Q: The target is a MalT-like TPR region domain-containing protein from Alteromonas marina.

Target sequence: MAYEMAIQFKTQISAPHIAGLIGIVYLELTRYEDARNYLLEAYDFSKKKNNALIQGRFAEKIALVEYELLNADSSEKYFDQAIEIAQRSKDTPLLARSLLGKGKMLLRLADKEKSIEVVRSYYETALLLASNLDNKALYFDALLALSKLALSNGDIDIALTMY

Starting nanobody, numbered sequentially along its chain: QVQLQESGGGLVQPGGSLRLSCAASGSIFSNSVMGWYRQPPGKQREWVATINRGGSPIYADSVKGRFAISRDNAKNTVYLQMNDLKPEDTAVYYCNALNLTPSSWGQGTQVTVSS

The predicted pose of the binder on its target:
Amino acid sequence: MAYEMAIQFKTQISAPHIAGLIGIVYLELTRYEDARNYLLEAYDFSKKKNNALIQGRFAEKIALVEYELLNADSSEKYFDQAIEIAQRSKDTPLLARSLLGKGKMLLRLADKEKSIEVVRSYYETALLLASNLDNKALYFDALLALSKLALSNGDIDIALTMY
Amino acid sequence: QVQLQESGGGLVQPGGSLRLSCAASGSIFSNSVMGWYRQPPGKQREWVATINRGGSPIYADSVKGRFAISRDNAKNTVYLQMNDLKPEDTAVYYCNALNLTPSSWGQGTQVTVSS
């Protein structure tokens, strides 16, 4: 869509919606500072245009970038925004991905001992939501995260009941 | 096969309270993650709350601070205490469990918030 629009008008890649796609590519390339710059541009544009669907997607990606950059407060802020937007827009895949991501952020960047049960709750909620979707990749990601958490705490029974 | 039965719905005035129950058949309830969902009239089903088997809850933003999910593993029952009810809480409420495969939904219980 955005790429085709730029081609249709024969413009250089500078449109805010195309910036979002470039930011996602930089995220996949682990170029986190570049990804952040492009994703924030796209997020700010989508917010000004009140486009919740695009805003939620870019909020999730910004949260992932901030997680990789170890920016806990910013990562949490953008995961919370992605979660709120996903609920408002009824985007269940985004909701599940964002809950899973918030759990991983809390585990890595917060006090681990105080956050284990909270992390488990986020992972299990993501897994429950994914189980009601035809999205096997998301289900597996949530299951793997939960299984790793369960094994690290000696809770093998949770891993067994998921299969 | 686990079966889930929702109950406790009804008509209530704004600001009122209701307590929903979800009774599960079968012994696997104690190992299940349980959730409440709702479907407002003419809208898609939406997630409301989840409780893990250890009793730790997570809530949707729209109900946080007003609703409380809890579980009684001895009775194979999950509860949703709904306080400060608003007209937008009007919906059919459903429970679900992680171990229901394929996912199936029961009849639910109707909650109507109207003056």

All structures and binding outcomes here are computed predictions, not measurements.

The first step is I to D at position 58 in CDR2, where the isoleucine rests against target S121 and Y122. What happens?

A: Predicted affinity is far lower, and no reliable binding pose emerges. A charged carboxylate probably suits this spot poorly, since it is costly to bury. The starting nanobody remains the working design.

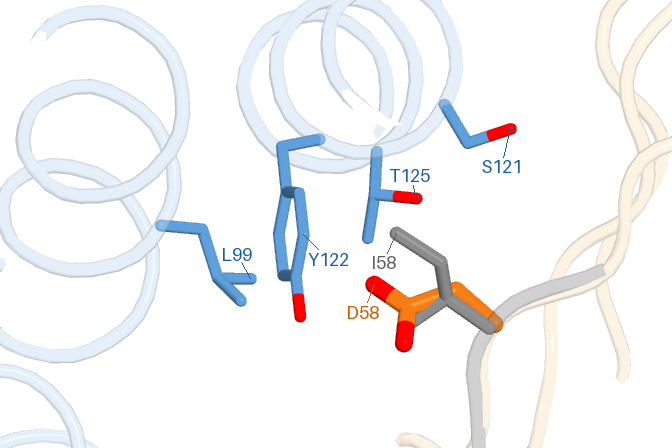
I to D at position 58, overlaid on the earlier pose, with the old side chain gray, the new one orange, and target L99, S121, Y122 and T125 blue. These views use one predicted model apiece and draw its polar contacts as dashes; only those that persist from model to model count as bonds in the text.

Q: What about R to T at position 53 with I to Y at position 58? In CDR2, R53 touches target I158, and I58 meets target S121 and Y122.

A: The pair ranks far worse and is dropped. With no dependable pose, the contacts cannot show which replacement is responsible.

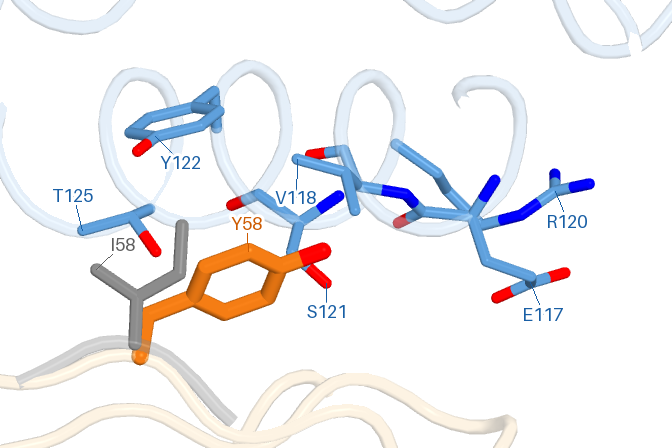
I to Y at position 58, overlaid on the earlier pose, near target S121, Y122 and T125.

Q: Next is T to F at position 101, a CDR3 residue with no consistent target contact. How does it fare?

A: It ranks about the same and is not kept. The phenylalanine finds no steady partner either, though binder R53 trades target I158 for a salt bridge to target E124.

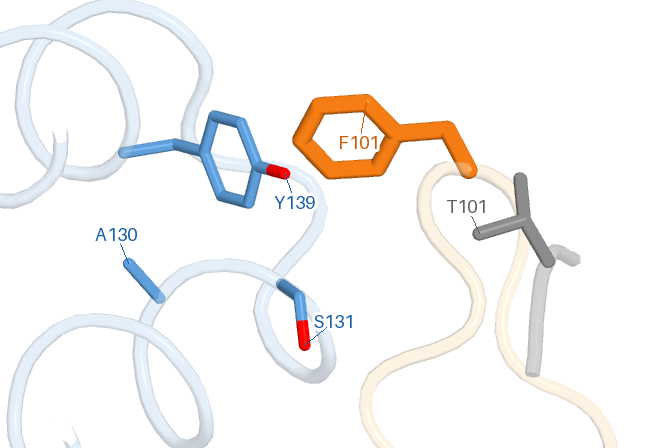
T to F at position 101, with target A130, S131 and Y139.

Q: And G to Y at position 35 with I to V at position 58? G35 in CDR1 grazes target L128, while I58 lies on target S121 and Y122.

A: This is a far poorer predicted binder, so it is set aside. No convincing pose forms. Tyrosine may crowd the interface, but its effect cannot be separated from the valine's.

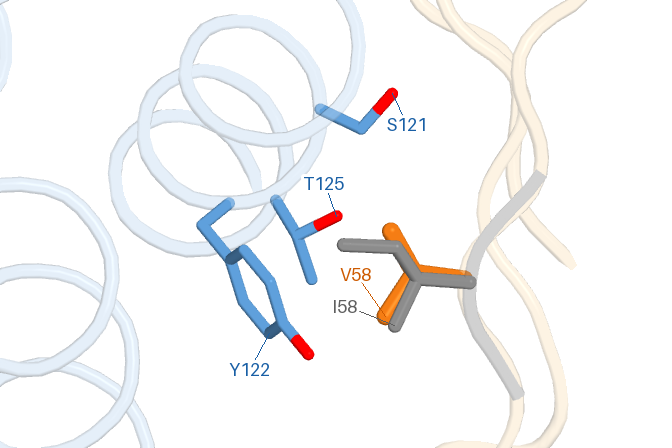
I to V at position 58, overlaid on the earlier pose, beside target S121, Y122 and T125.

Q: S56 in CDR2 only brushes target E117 and S121. What does S to I at position 56 do?

A: Predicted affinity is higher, and this becomes the working design. I56 packs against both residues and makes a backbone hydrogen bond with target S121, while binder N52 loses its own bond to that serine. A larger, branched side chain probably covers this stretch of helix better.

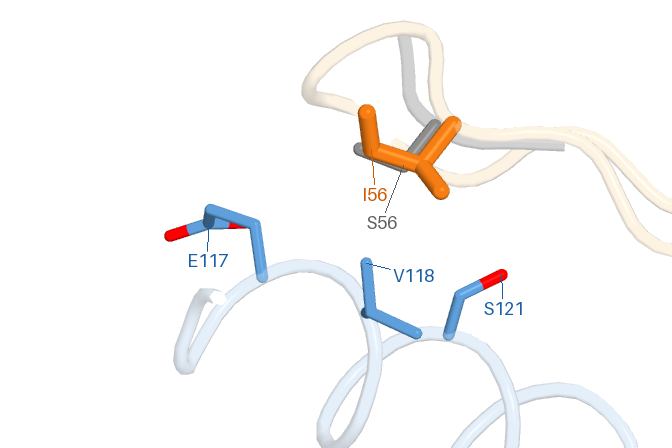
S to I at position 56, with target E117, V118 and S121.

Q: How about G to R at position 35, where the glycine makes only glancing contact with target L128?

A: It is predicted to bind far worse, so glycine stays. There is no trustworthy pose. As with tyrosine, lack of room is a plausible cause, and arginine would also bring charge toward a leucine.

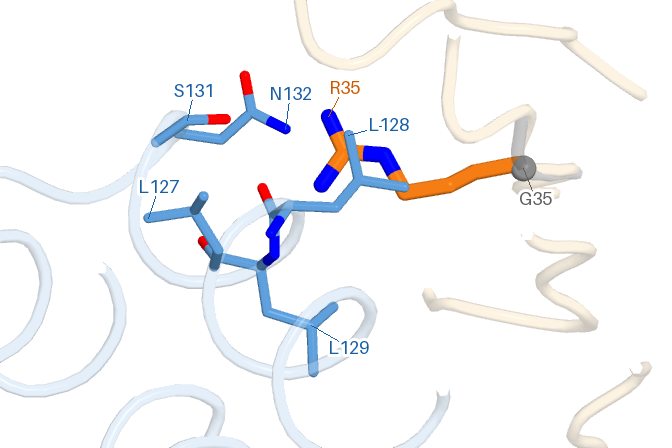
G to R at position 35, overlaid on the earlier pose, near target L127, L128 and L129.

Q: This step pairs G to S at position 35 with L to P at position 98. G35 skims target L128, and L98 in CDR3 packs against target L127 and L128. The result?

A: It ranks far worse and is discarded, with no reliable pose. Proline could remove leucine packing and distort the loop, or even serine could be too large at 35.

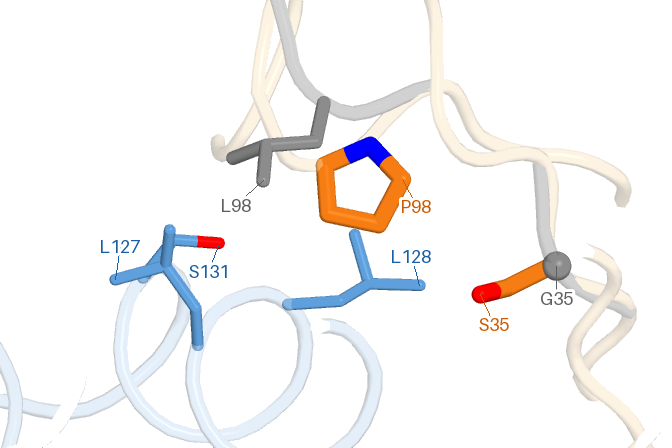
L to P at position 98 and G to S at position 35, overlaid on the earlier pose, with target L127, L128 and S131.

Q: What of V to I at position 33 with I to T at position 56? V33 in CDR1 touches target E124, while I56 covers target E117 and S121, with a backbone bond to the latter.

A: This is a better predicted binder, and both replacements are carried forward. I33 keeps target E124 and reaches L128, while T56 retains only the packing on S121. Binder L98 gains target S131, and binder N52 now packs against target E124 instead of hydrogen bonding to it. Isoleucine's extra carbon may fill a gap, though neither replacement is tested alone.

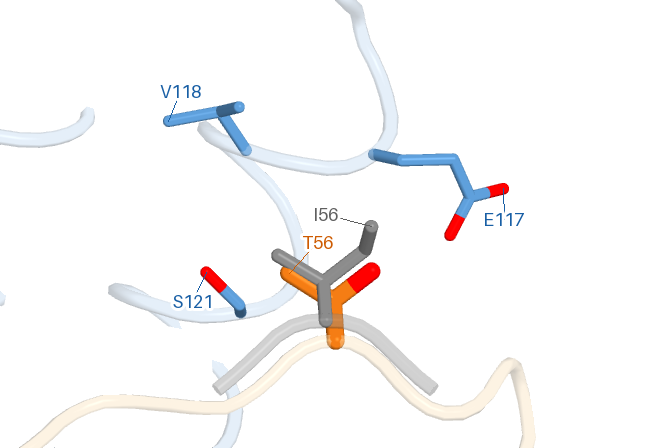
I to T at position 56, with target E117, V118 and S121.

Q: With I33 against target E124 and L128, what follows from I to L at position 33?

A: Predicted affinity is far lower, so isoleucine stays. Leucine touches the same two residues, but the pose shifts. Binder N52 loses its packing on target E124, and binder D61 loses packing and a hydrogen bond with target Q87. Moving the side chain's branch point apparently changes how the whole nanobody sits.

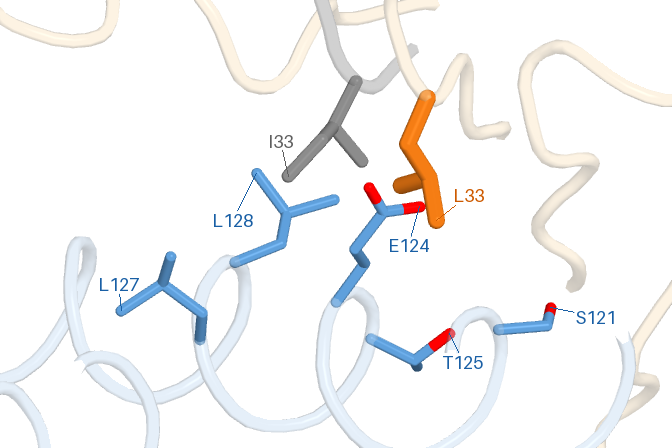
I to L at position 33, with target E124, T125 and L128.

Q: Now take N to R at position 52 with S to L at position 103. N52 in CDR2 contacts target S121 and E124, and S103 in CDR3 hydrogen bonds to target N132. How do they do?

A: The variant ranks far worse and is dropped. It has no credible pose. Arginine may be too bulky, and leucine cannot make serine's side-chain hydrogen bond, so either could contribute.

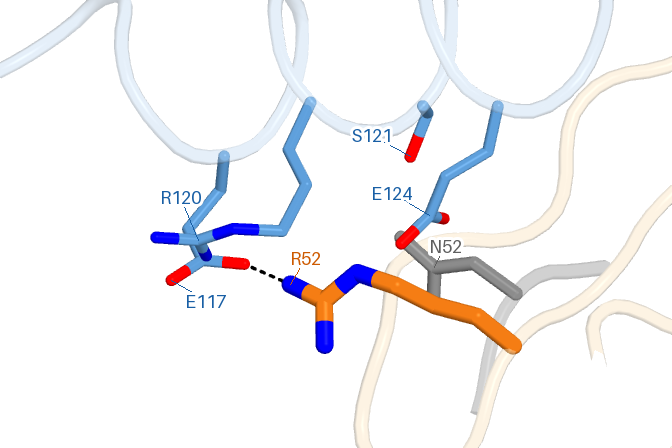
N to R at position 52, with target E117, R120, S121 and E124.

Q: And N to S at position 52 with T to F at position 101? N52 lies against target S121 and E124, and T101 by now touches target Y139.

A: It is predicted to bind better and becomes the working design. S52 hydrogen bonds to target E117 and still meets S121, while F101 lies against target S131 and Y139. Binder T56 also bonds to and packs against target E117, and binder R53 gains packing on target E124. Phenylalanine alone made little difference earlier, which hints that the small hydroxyl side chain matters, but the surrounding design has changed since then.

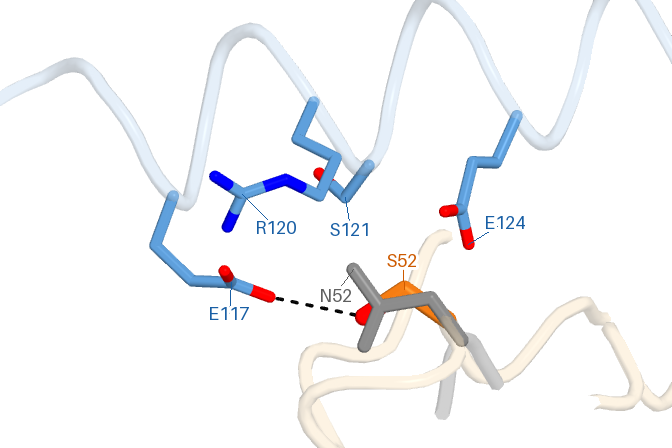
N to S at position 52, with target E117, R120, S121 and E124.

Q: What about G to N at position 55 with F to R at position 101? G55 in CDR2 grazes target E117, and F101 meets target S131 and Y139.

A: Predicted affinity is essentially unchanged, and neither is kept. N55 has no steady contact, R101 holds only target Y139, and binder T56 loses its bond to target E117. An aromatic ring at 101 seems dispensable.

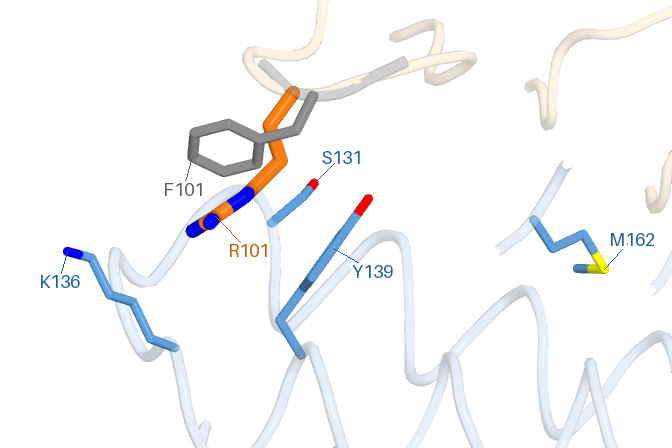
F to R at position 101, with target S131, K136 and Y139.

Q: Next come R to Y at position 53 and L to M at position 98. R53 holds target E124 through a salt bridge, packing and a backbone hydrogen bond. L98 touches target L127, L128 and S131. What happens?

A: This is a far poorer predicted binder and is set aside. M98 keeps those contacts and adds target Y139, but Y53 hardly reaches target E124. Binder S52 loses its bond to target E117, while binder T56 gains a backbone bond with target S121. The lost charge pair is a plausible cause, though it is not isolated.

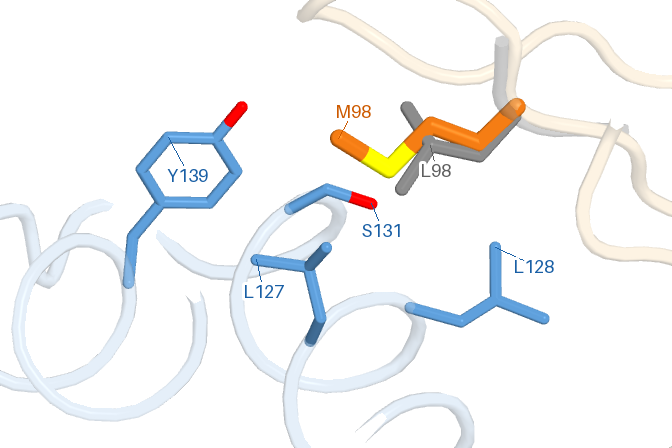
L to M at position 98, with target L127, L128, S131 and Y139.

Q: Suppose R to Y at position 53 comes instead with S to Y at position 103, where R53 grips target E124 and S103 bonds to target N132?

A: That also ranks far worse and is dropped. Y53 again only brushes target E124, and Y103 packs against target N132 without the hydrogen bond. Binder S52 and T56 lose their bonds to target E117 and binder L98 leaves target S131, although T56 gains the backbone bond with target S121. Both steps cast suspicion on removing arginine, without proving it.

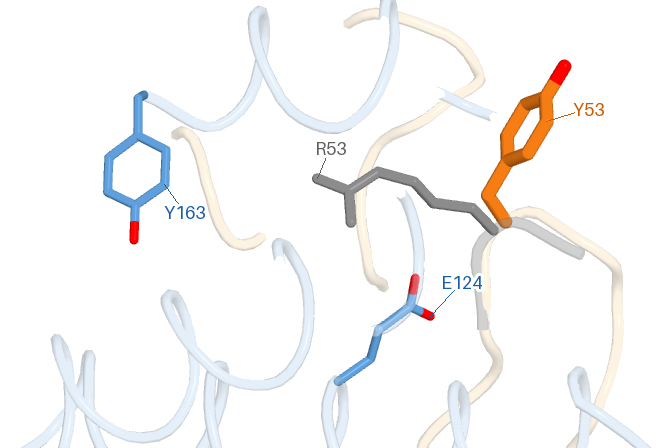
R to Y at position 53, with target E124 and Y163.

Q: L100 in CDR3 has no lasting target contact. What does L to F at position 100 change?

A: It is predicted to bind about as well, and leucine stays. The ring reaches target T161, a contact that seems to add little.

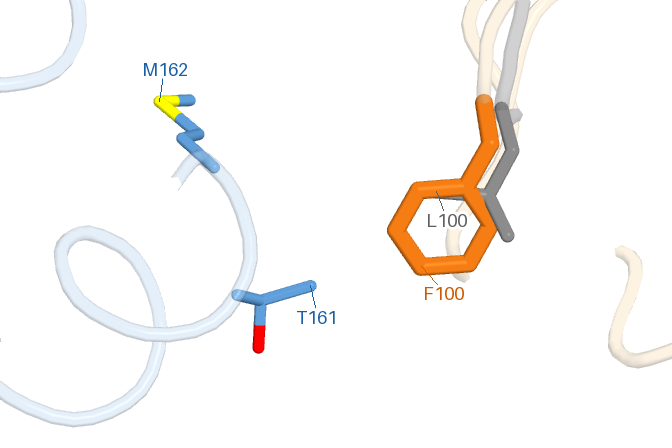
L to F at position 100, with target T161 and M162.

Q: How about I to F at position 58, where isoleucine sits on target S121 and Y122?

A: It ranks about level and is not adopted. F58 packs against target L99, Y122 and T125. Binder I33 gains target L127, and binder T50 bonds to target T125. However, binder S52 and T56 lose their bonds to target E117, and S52 leaves target S121. The gains and losses may cancel.

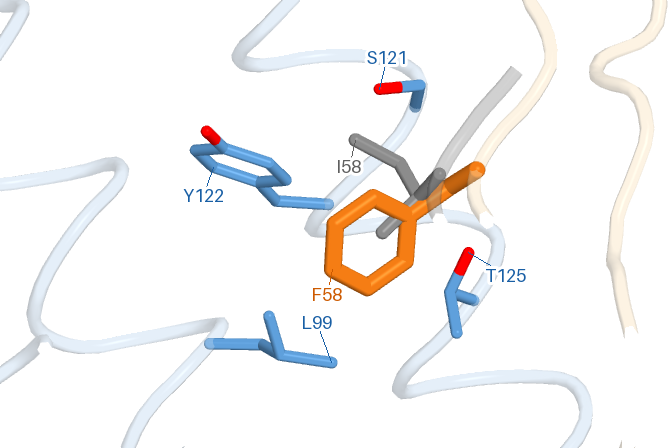
I to F at position 58, with target L99, S121, Y122 and T125.

Q: And S to Y at position 52 with F to S at position 101? S52 bonds to target E117 and touches S121, while F101 rests on target S131 and Y139.

A: Predicted affinity is far lower, and the working design stands. No reliable pose appears. Tyrosine may overfill position 52, as suspected for arginine, but reduced packing at 101 could matter too.

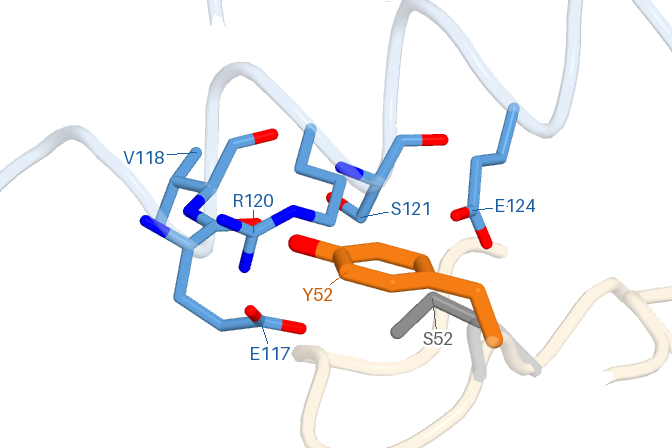
S to Y at position 52, overlaid on the earlier pose, near target E117, S121 and E124.

Q: Which design ranks best overall?

A: The one carrying V to I at position 33, N to S at position 52, S to T at position 56 and T to F at position 101. It ranks far better than the start, with a confidently predicted interface.

Final sequence: QVQLQESGGGLVQPGGSLRLSCAASGSIFSNSIMGWYRQPPGKQREWVATISRGGTPIYADSVKGRFAISRDNAKNTVYLQMNDLKPEDTAVYYCNALNLFPSSWGQGTQVTVSS

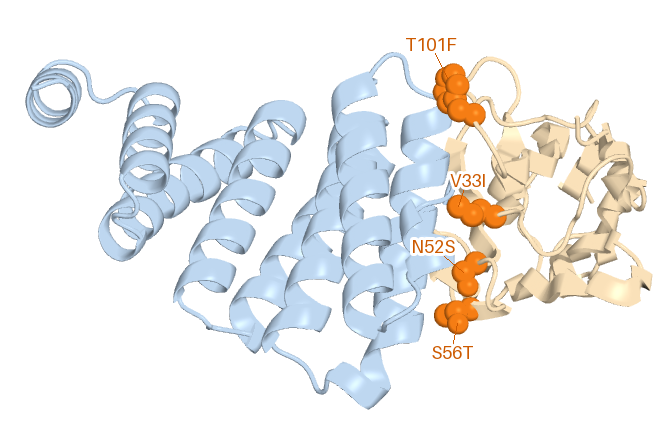
The whole final complex, with the target pale blue, the binder pale orange and side chains that differ from the start as orange spheres.

Q: What does this target want from a binder?

A: The predictions favor nonpolar packing on its helices: binder I33 and L98 around target L128, isoleucine or phenylalanine at 58 against target Y122, and framework W47, never varied here, on target L95, T125 and L129.

Around that patch they favor matched polar partners. Binder S52 and T56 offer small hydroxyl side chains near target E117, and binder R53 pairs with target E124. Binder Y37, N96 and S103 hydrogen bond to target N132, while binder E46 and D61 engage target K90 and Q87, respectively. Positions 100 and 101 appear more tolerant.

The predictions disfavor aspartate at 58, leucine at 33 and arginine at 35, where glycine is the safest choice. On the weaker evidence of paired replacements, they also disfavor bulk at 52 or 103, proline at 98 and giving up the arginine at 53.